# Designing a minibinder against a HAD family hydrolase

Our target is a HAD family hydrolase from Bacteroidota.

Here is the target sequence: MVISFDLDDLLIPGTKKFDTESQNLFQKITGVEKIRKGTIALFRELRERGHSIYIYTSSYRKQSSINFIFKSHGIPVDFAINRQIHNKELKERKNISSKLPSAFGIDLHIDDSDGVAIEGERFNFRIIIIKEDDCNWIKSILNKI

And here is the minibinder we start from: SERERVSREAKSLVRLMRAAIADQRENPIHSKAQLQRIIDNLEDYIREESSLMTARDLEELEEVLAGLKEVREKAN

Modelled complex:
């Protein structure tokens, strides 16, 4: 499958907080963002199962900056969709939803926002909602694949 | 030991920084200001741990610093 993940407040702490992976010296020196504890194990397991991993964010973070975050943690992603790429691909449809994973060949989207779950029902794309206090979020995802 | 820890850190850092410098040359993602902060952080690390480094590790980290300064000059 092609599985996509939101970025801010799902994998990277923002207004929502959660435990993060330890930083190594390279990450401390380069100042790269911390990622949610368990992300490394999850991405490795998804890779081992033969899945593709995308990032799909509504932010304007550059693709290269997103790619650097995951590469520096040793878990590079296959593709990163930011707001610019979303707008370019959807054109006049860009505002029908905040995310449209089906437009990018995504089979499953993981997000923290209940608003995206409502969009999933309206536009028929498969979504799993993960909250910041879910200590078993990896298991929840792996059980549904 | 502390010397063994610093040796592992320095070798890993050299490898990862060389890759990051090569990436910056091909596809610049770091601004001049970000590169300066990275340079400052690396200089601090070297200053703090230099007494525990081999001459070879220190030489390679200084080469990494020179590479970072080169890509900083080309960044905006």
């Amino acid at each position: 499958m092609v599985i996509s993940f939101d970025l801010d407040d799902l994998l990277i702490p923002g207004t929502k907080k959660f435990d993060t992976e330890s930083q190594n010296l390279f990450q401390k020196i380069t100042g790269v963002e911390k990622i949610r504890k368990g992300t490394i194990a999850l991405f490795r397991e998804l890779r081992e199962r033969g899945h593709s991993i995308y990032i799909y964010t509504s932010s304007y973070r550059k693709q290269s900056s997103i790619n650097f975050i995951f590469k520096s943690h040793g878990i590079p992603v296959d593709f990163a969709i930011n707001r610019q790429i979303h707008n370019k691909e959807l054109k006049e449809r860009k505002n029908i939803s905040s995310k449209l994973p089906s437009a990018f060949g995504i089979d499953l989207h993981i997000d923290d926002s209940d608003g995206v779950a409502i969009e999933g029902e309206r536009f028929n794309f498969r979504i799993i909602i993960i909250k910041e206090d879910d200590c078993n979020w990896i298991k929840s995802i792996l059980n549904k694949i | 030991s502390e010397r063994e820890r610093v040796s592992r850190e320095a070798k890993s850092l050299v490898r990862l920084m060389r890759a990051a410098i090569a990436d910056q040359r091909e596809n610049p993602i770091h601004s001049k200001a970000q590169l300066q902060r990275i340079i400052d952080n690396l200089e601090d690390y070297i200053r703090e741990e230099s007494s525990l480094m081999t001459a070879r590790d220190l030489e390679e980290l200084e080469e990494v610093l020179a590479g970072l300064k080169e890509v900083r000059e080309k960044a905006n």

Every structure and outcome we discuss is a model's prediction, and none has been tested by experiment.

## Leu13Trp + Ile38Leu

We compare each variant with the template, the best design so far, which for now is the starting sequence. We begin with Leu13Trp + Ile38Leu. In the binder's first helix, Leu13 touches target Leu25, Phe26 and Ile29; in its second, Ile38 rests on target Thr30.

The predicted verdict is that binding worsens, so we keep the template. The variant has no reliable pose. Tryptophan may be too bulky here, though either substitution could be responsible.

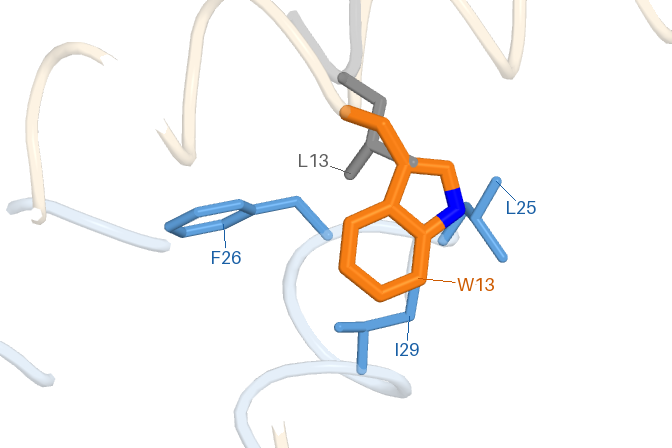
Leu13Trp overlaid on the template's pose, with the old side chain gray, the new one orange, and target Leu25, Phe26 and Ile29 blue. These views use one predicted model apiece and draw its polar contacts as dashes; the description keeps to bonds found in a majority of the models.

## Ile29Val + His30Asn

Now to the binder's loop, where its own Ile29 lies against target Ser64 and Phe68, and its His30 also meets Phe68.

Ile29Val + His30Asn is predicted to weaken binding severely, and we set it aside. The model cannot place this binder with confidence. Both new side chains are smaller, so perhaps they cover too little of the target's aromatic ring.

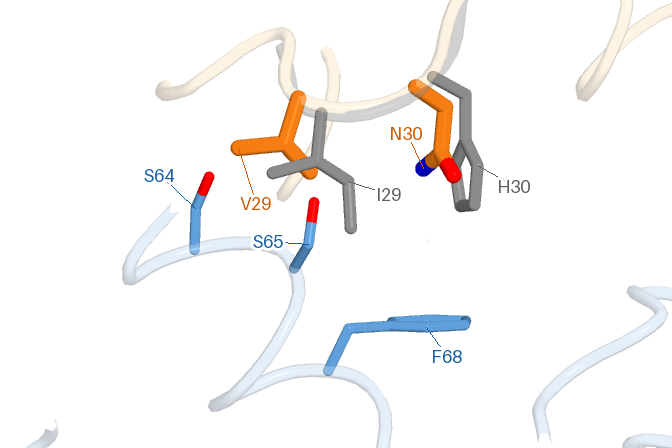
Ile29Val + His30Asn overlaid on the template's pose, beside target Ser64, Ser65 and Phe68.

## Met17Ile + Leu42His

This pair involves both helices. Binder Met17 touches target Phe26 and Ile29, while binder Leu42 leans on that same isoleucine.

Carrying Met17Ile + Leu42His, the binder is expected to bind far worse than the template, which stays. No dependable pose emerges. We might suspect the polar histidine in a greasy spot, or the exchange of flexible methionine for a stiffer, branched residue.

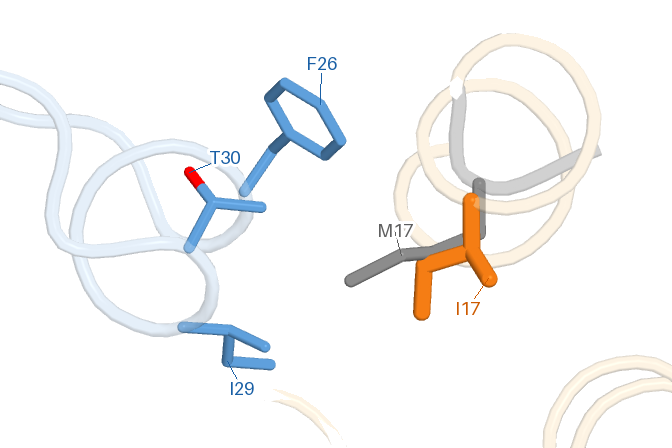
Met17Ile overlaid on the template's pose, with target Phe26, Ile29 and Thr30.

## Leu16Gln

Here we have a single substitution in the first helix, where binder Leu16 sits against target Phe26.

Once Leu16Gln is in the sequence, predicted affinity is higher, and this becomes our template. Glutamine still touches Phe26, while binder Glu9 loses contact with target Leu25, and binder Met17 with target Ile29. Those contacts do not explain the gain. Possibly the position is partly exposed, suiting a side chain that lays its carbons on the ring and offers its amide to water.

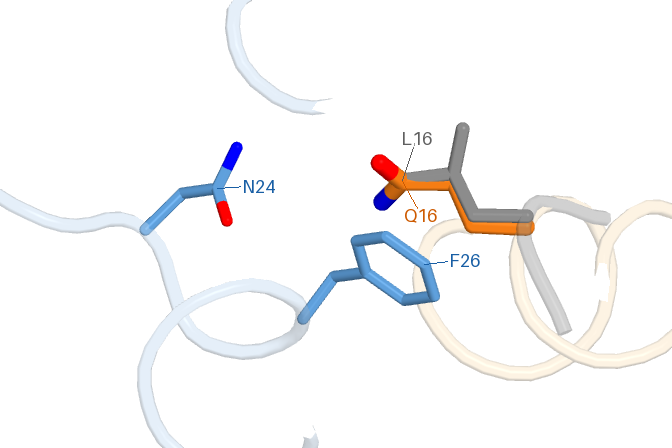
Leu16Gln beside target Asn24 and Phe26.

## His30Ile + Tyr45Val

Next comes His30Ile + Tyr45Val. The binder's His30 contacts target Phe68, and its Tyr45, in the second helix, lies across target Leu25 and Ile29.

We can mark this one as probably a much worse binder, and leave it behind. Its placement is uncertain. Two rings give way to branched aliphatic side chains, and valine in particular may lack the reach of tyrosine.

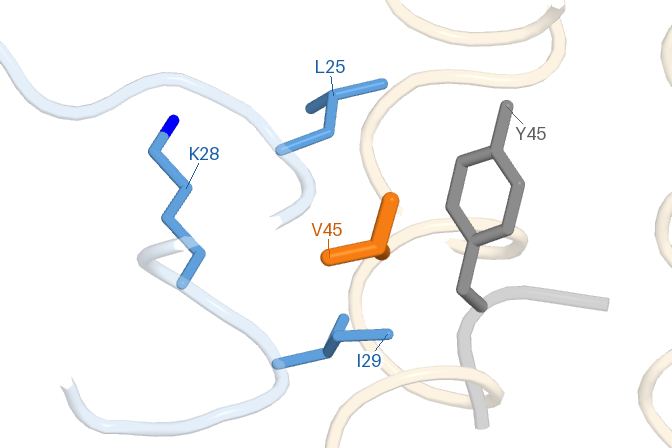
Tyr45Val with target Leu25, Lys28 and Ile29.

## Asp23Glu + Asn41Asp

What about polar contacts? Consider Asp23Glu + Asn41Asp. Binder Asp23, in the first helix, forms a salt bridge with target Lys71. Binder Asn41, in the second, touches target Ile29 and hydrogen-bonds to its backbone.

The computed verdict is poorer binding, so the template stands. Glu23 only grazes the lysine, Asp41 keeps its contact without the hydrogen bond, and packing rearranges around target Ile29 and Thr30. Aspartate lacks asparagine's side-chain hydrogen-bond donor, and glutamate may be too long for the bridge; either could account for the loss.

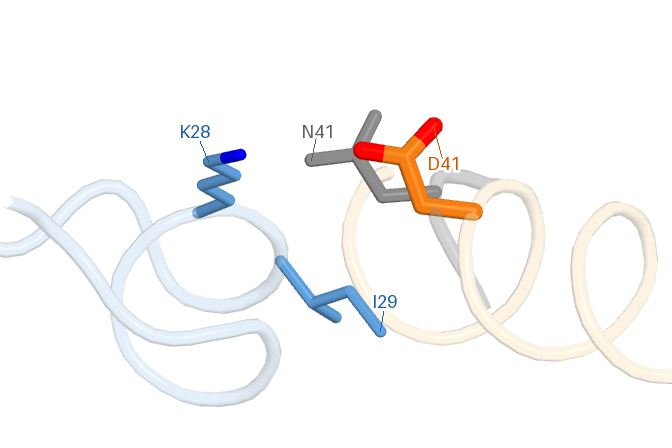
Asn41Asp next to target Lys28 and Ile29.

## Met17Ile + Leu42Glu

In the present template, binder Met17 touches target Phe26, and binder Leu42 touches target Ile29.

Met17Ile + Leu42Glu greatly weakens modelled binding and is dropped. We get no trustworthy pose. Burying a charge against isoleucine is likely costly, but both variants at position 42 also carry Met17Ile, so we cannot separate the effects.

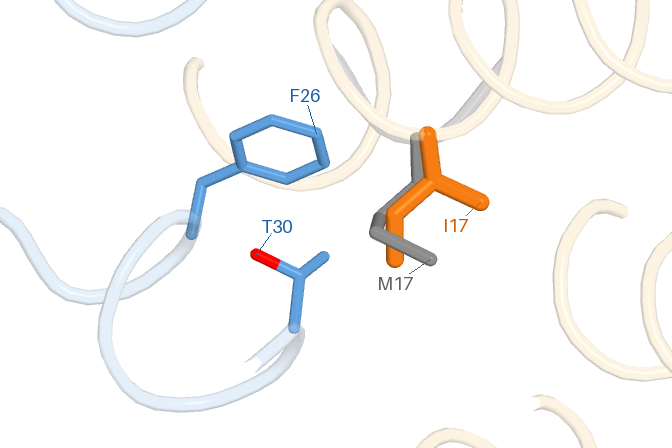
Met17Ile with target Phe26 and Thr30.

## Ile38Leu + Tyr45Trp

Both substitutions here fall in the binder's second helix, where Ile38 meets target Thr30 and Tyr45 covers target Leu25 and Ile29.

With Ile38Leu + Tyr45Trp, the binder is predicted to bind worse than the template, which we retain. The pose shifts, neither new residue holds a stable contact, and binder Ala20 leaves target Phe26. The chemistry is similar at both positions, which suggests that shape matters along this helix.

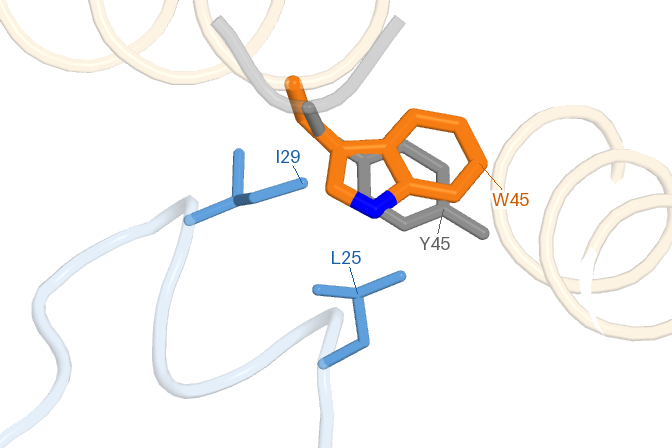
Tyr45Trp shown with target Leu25 and Ile29.

## Met17Gly + Asn41Lys

Recall that binder Met17 rests on target Phe26, while binder Asn41 touches target Ile29 and bonds to its backbone.

Once Met17Gly + Asn41Lys is in place, expected affinity is far lower, and we discard the pair. The model finds no convincing arrangement. Glycine removes a packing side chain and may loosen the helix, and lysine is probably a poor stand-in for a short amide.

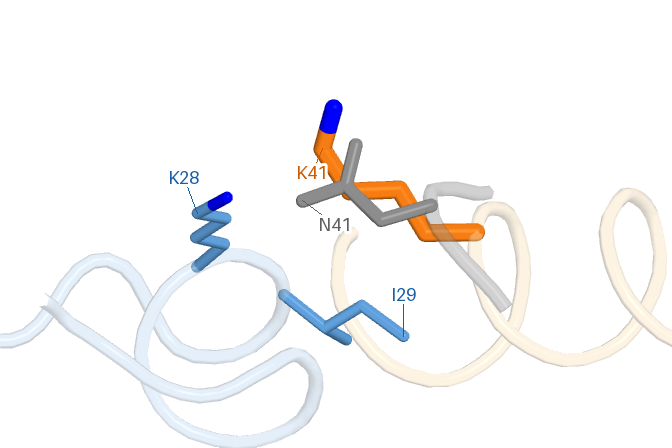
Asn41Lys beside target Lys28 and Ile29.

## Ile38Lys

Now take Ile38Lys alone, replacing the binder residue that nestles against target Thr30.

Our note on this one reads: probably a far worse binder. The template is unchanged. There is no reliable pose to inspect, but we can attribute the loss to one substitution. A long, charged side chain seems ill suited to a spot that isoleucine fills with compact hydrocarbon.

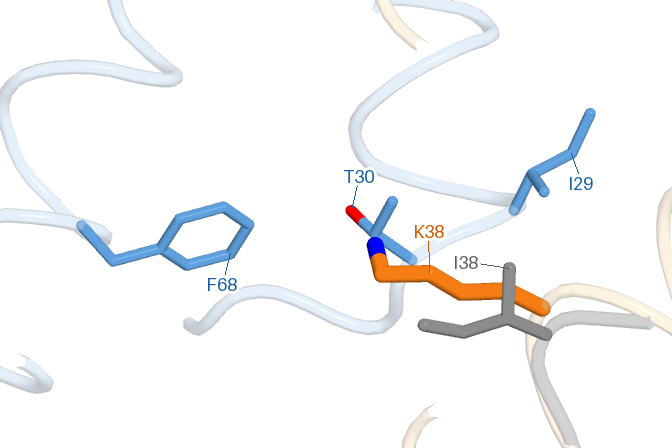
Ile38Lys overlaid on the template's pose, near target Ile29, Thr30 and Phe68.

## His30Tyr + Ile38Ala

With His30Tyr + Ile38Ala, we alter the binder histidine that touches target Phe68 and the isoleucine that touches target Thr30.

The model's verdict is much weaker binding, so neither goes forward. Again the pose is unresolved. Alanine may leave a gap where isoleucine sits, and that possibility keeps us from judging tyrosine on its own.

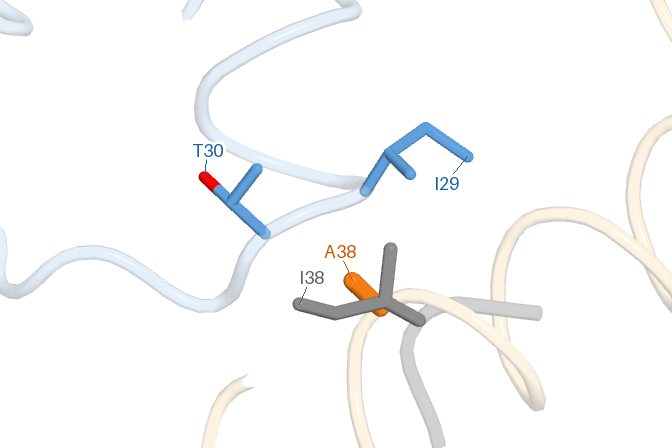
Ile38Ala with target Ile29 and Thr30.

## His30Phe + Ser50Glu

Binder His30, as we know, lies on target Phe68. Binder Ser50, in the second helix, has no lasting contact with the target.

His30Phe + Ser50Glu is predicted to improve binding greatly, and both join Gln16 in the template. Phe30 sits against Phe68, while Glu50 makes no stable contact. The backbones of binder Pro28 and Ile29 gain hydrogen bonds to target Ser64 and Ser65, respectively, and binder Glu9 regains target Leu25. Plausibly the less polar ring seats the whole loop better, although no variant separates it from Glu50.

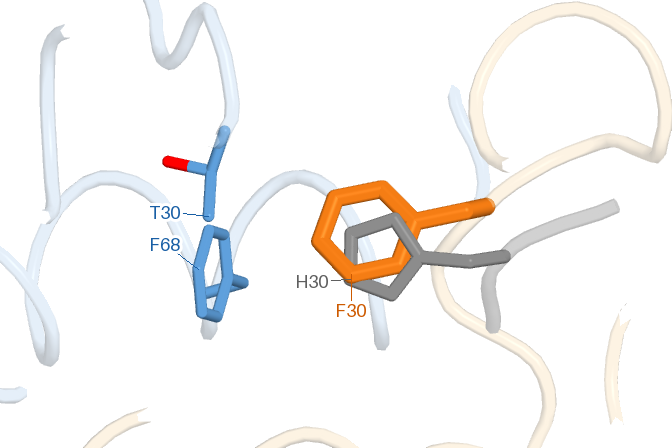
His30Phe beside target Thr30 and Phe68.

## Ala20Gly + Asp23Glu

Back in the first helix, binder Ala20 touches target Phe26, and binder Asp23 pairs with target Lys71.

Carrying Ala20Gly + Asp23Glu, the binder is computed to bind far worse than the template, so we pass on it. Neither new residue keeps a stable contact, and the loop loses both backbone hydrogen bonds to the target serines. Glycine may cost both packing and helix stability. Notice, too, that the salt bridge disappears in both variants containing Glu23, suggesting that length matters as well as charge.

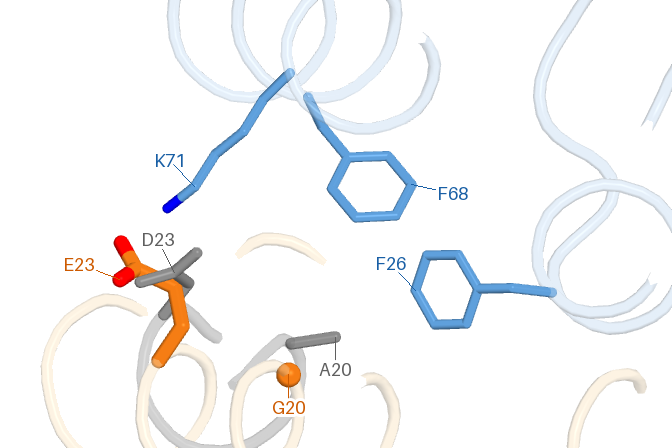
Ala20Gly + Asp23Glu with target Phe26, Phe68 and Lys71.

## Leu13Phe + Ile29Asn

Binder Leu13 currently contacts target Phe26 and Ile29. The binder's own Ile29 touches target Ser64 and Phe68, with its backbone bonded to target Ser65.

Once we introduce Leu13Phe + Ile29Asn, predicted affinity is much lower, and the template holds. Yet Phe13 adds target Leu25, Asn29 hydrogen-bonds to both serines, and binder Gln16 bonds to target Asn24. What goes missing? Position 29 leaves target Phe68, and binder Pro28 loses its bond to target Ser64. The new polar bonds may not repay the lost hydrophobic packing, though Phe13 could also contribute.

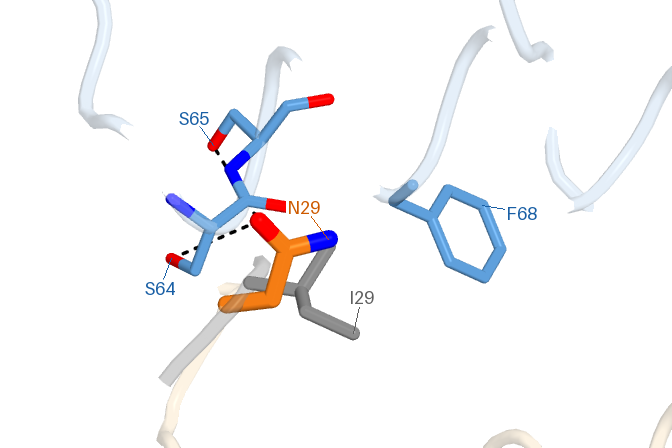
Ile29Asn with target Ser64, Ser65 and Phe68.

## Leu13Lys + Asn41Thr

Leu13Lys + Asn41Thr changes two binder residues that touch target Ile29. Leu13 also reaches target Phe26, and Asn41 supplies the hydrogen bond to the target backbone.

We label this a likely much poorer binder and keep the template. No clear pose comes out. Lysine would bring charge onto a hydrophobic patch, and threonine may be too short to make asparagine's bond.

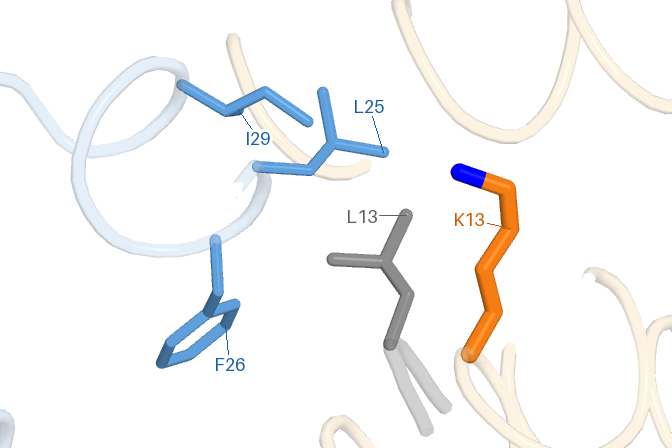
Leu13Lys near target Leu25, Phe26 and Ile29.

## Ala19Glu + Asn27Glu

Now consider Ala19Glu + Asn27Glu. Binder Ala19, in the first helix, has no consistent target contact, and binder Asn27, in the loop, only brushes target Ser64.

The predicted verdict is improved binding, and both substitutions enter the template. Glu19 forms a salt bridge with target Lys71, alongside binder Asp23, and Glu27 settles against Ser64. The pair probably helps by extending the interface while preserving existing contacts, but we cannot divide the credit.

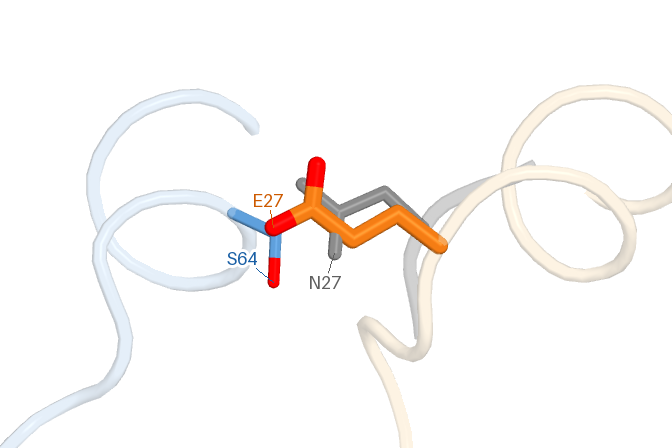
Asn27Glu beside target Ser64.

## Leu13Ile + Ile38Val

In this template, binder Leu13 touches target Leu25, Phe26 and Ile29, and binder Ile38 still meets target Thr30.

Leu13Ile + Ile38Val weakens binding in the model, so we do not adopt it. Val38 keeps Thr30, which binder Met17 now also reaches, but both Ile13 and binder Ala20 are out of contact with target Phe26. Even a change in branching may disturb the fit around that ring, though the smaller valine could share the blame.

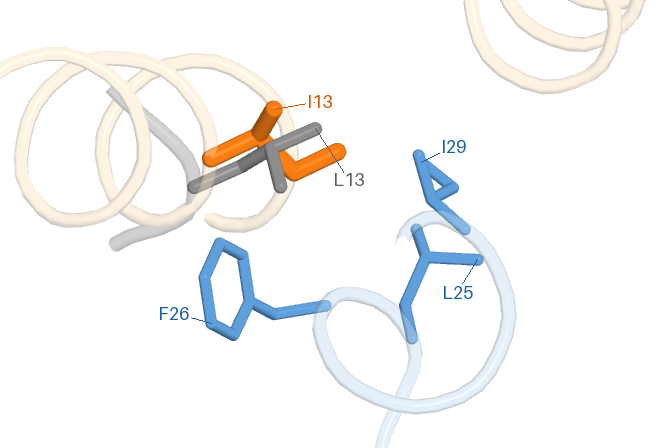
Leu13Ile with target Leu25, Phe26 and Ile29.

## Leu16Gln + Ala19Glu + Asn27Glu + His30Phe + Ser50Glu

Our best design carries these five substitutions. It has a confidently modelled interface and is predicted to bind far better than the starting design.

Here is its sequence: SERERVSREAKSLVRQMREAIADQREEPIFSKAQLQRIIDNLEDYIREEESLMTARDLEELEEVLAGLKEVREKAN

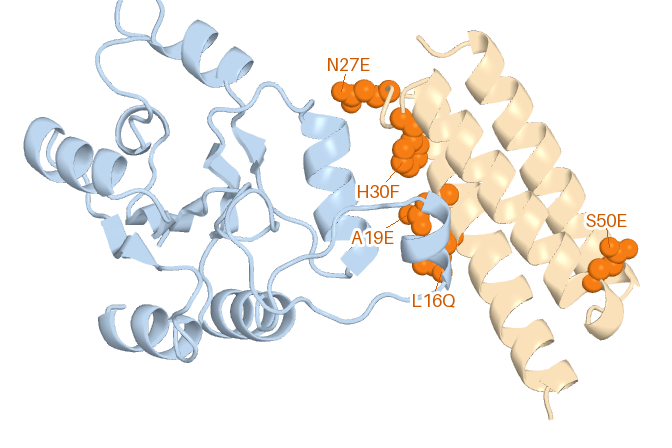
The whole final complex, with the target pale blue, the binder pale orange and the side chains that differ from the start as orange spheres.

So what does this target want? Around target Leu25, Phe26, Ile29 and Thr30, the predictions favor closely fitted, largely hydrophobic side chains: binder Leu13, Met17, Ala20, Ile38, Leu42 and Tyr45. They also favor two binder amides, Gln16 against target Phe26 and Asn41 bonded to the backbone of target Ile29.

At target Phe68, they favor isoleucine at binder position 29 and phenylalanine at 30, with the loop backbone bonded to target Ser64 and Ser65 and binder Glu27 alongside. For target Lys71, the preferred design offers two acids, Glu19 and Asp23.

The predictions argue against putting charge at binder positions 13, 38 or 42, placing glycine in the first helix, or trading loop packing for side-chain hydrogen bonds. Most of that evidence comes from paired substitutions, so hold the individual assignments loosely. Even conservative swaps at established contacts tend to fare worse in the model, so preserve shape as carefully as chemistry.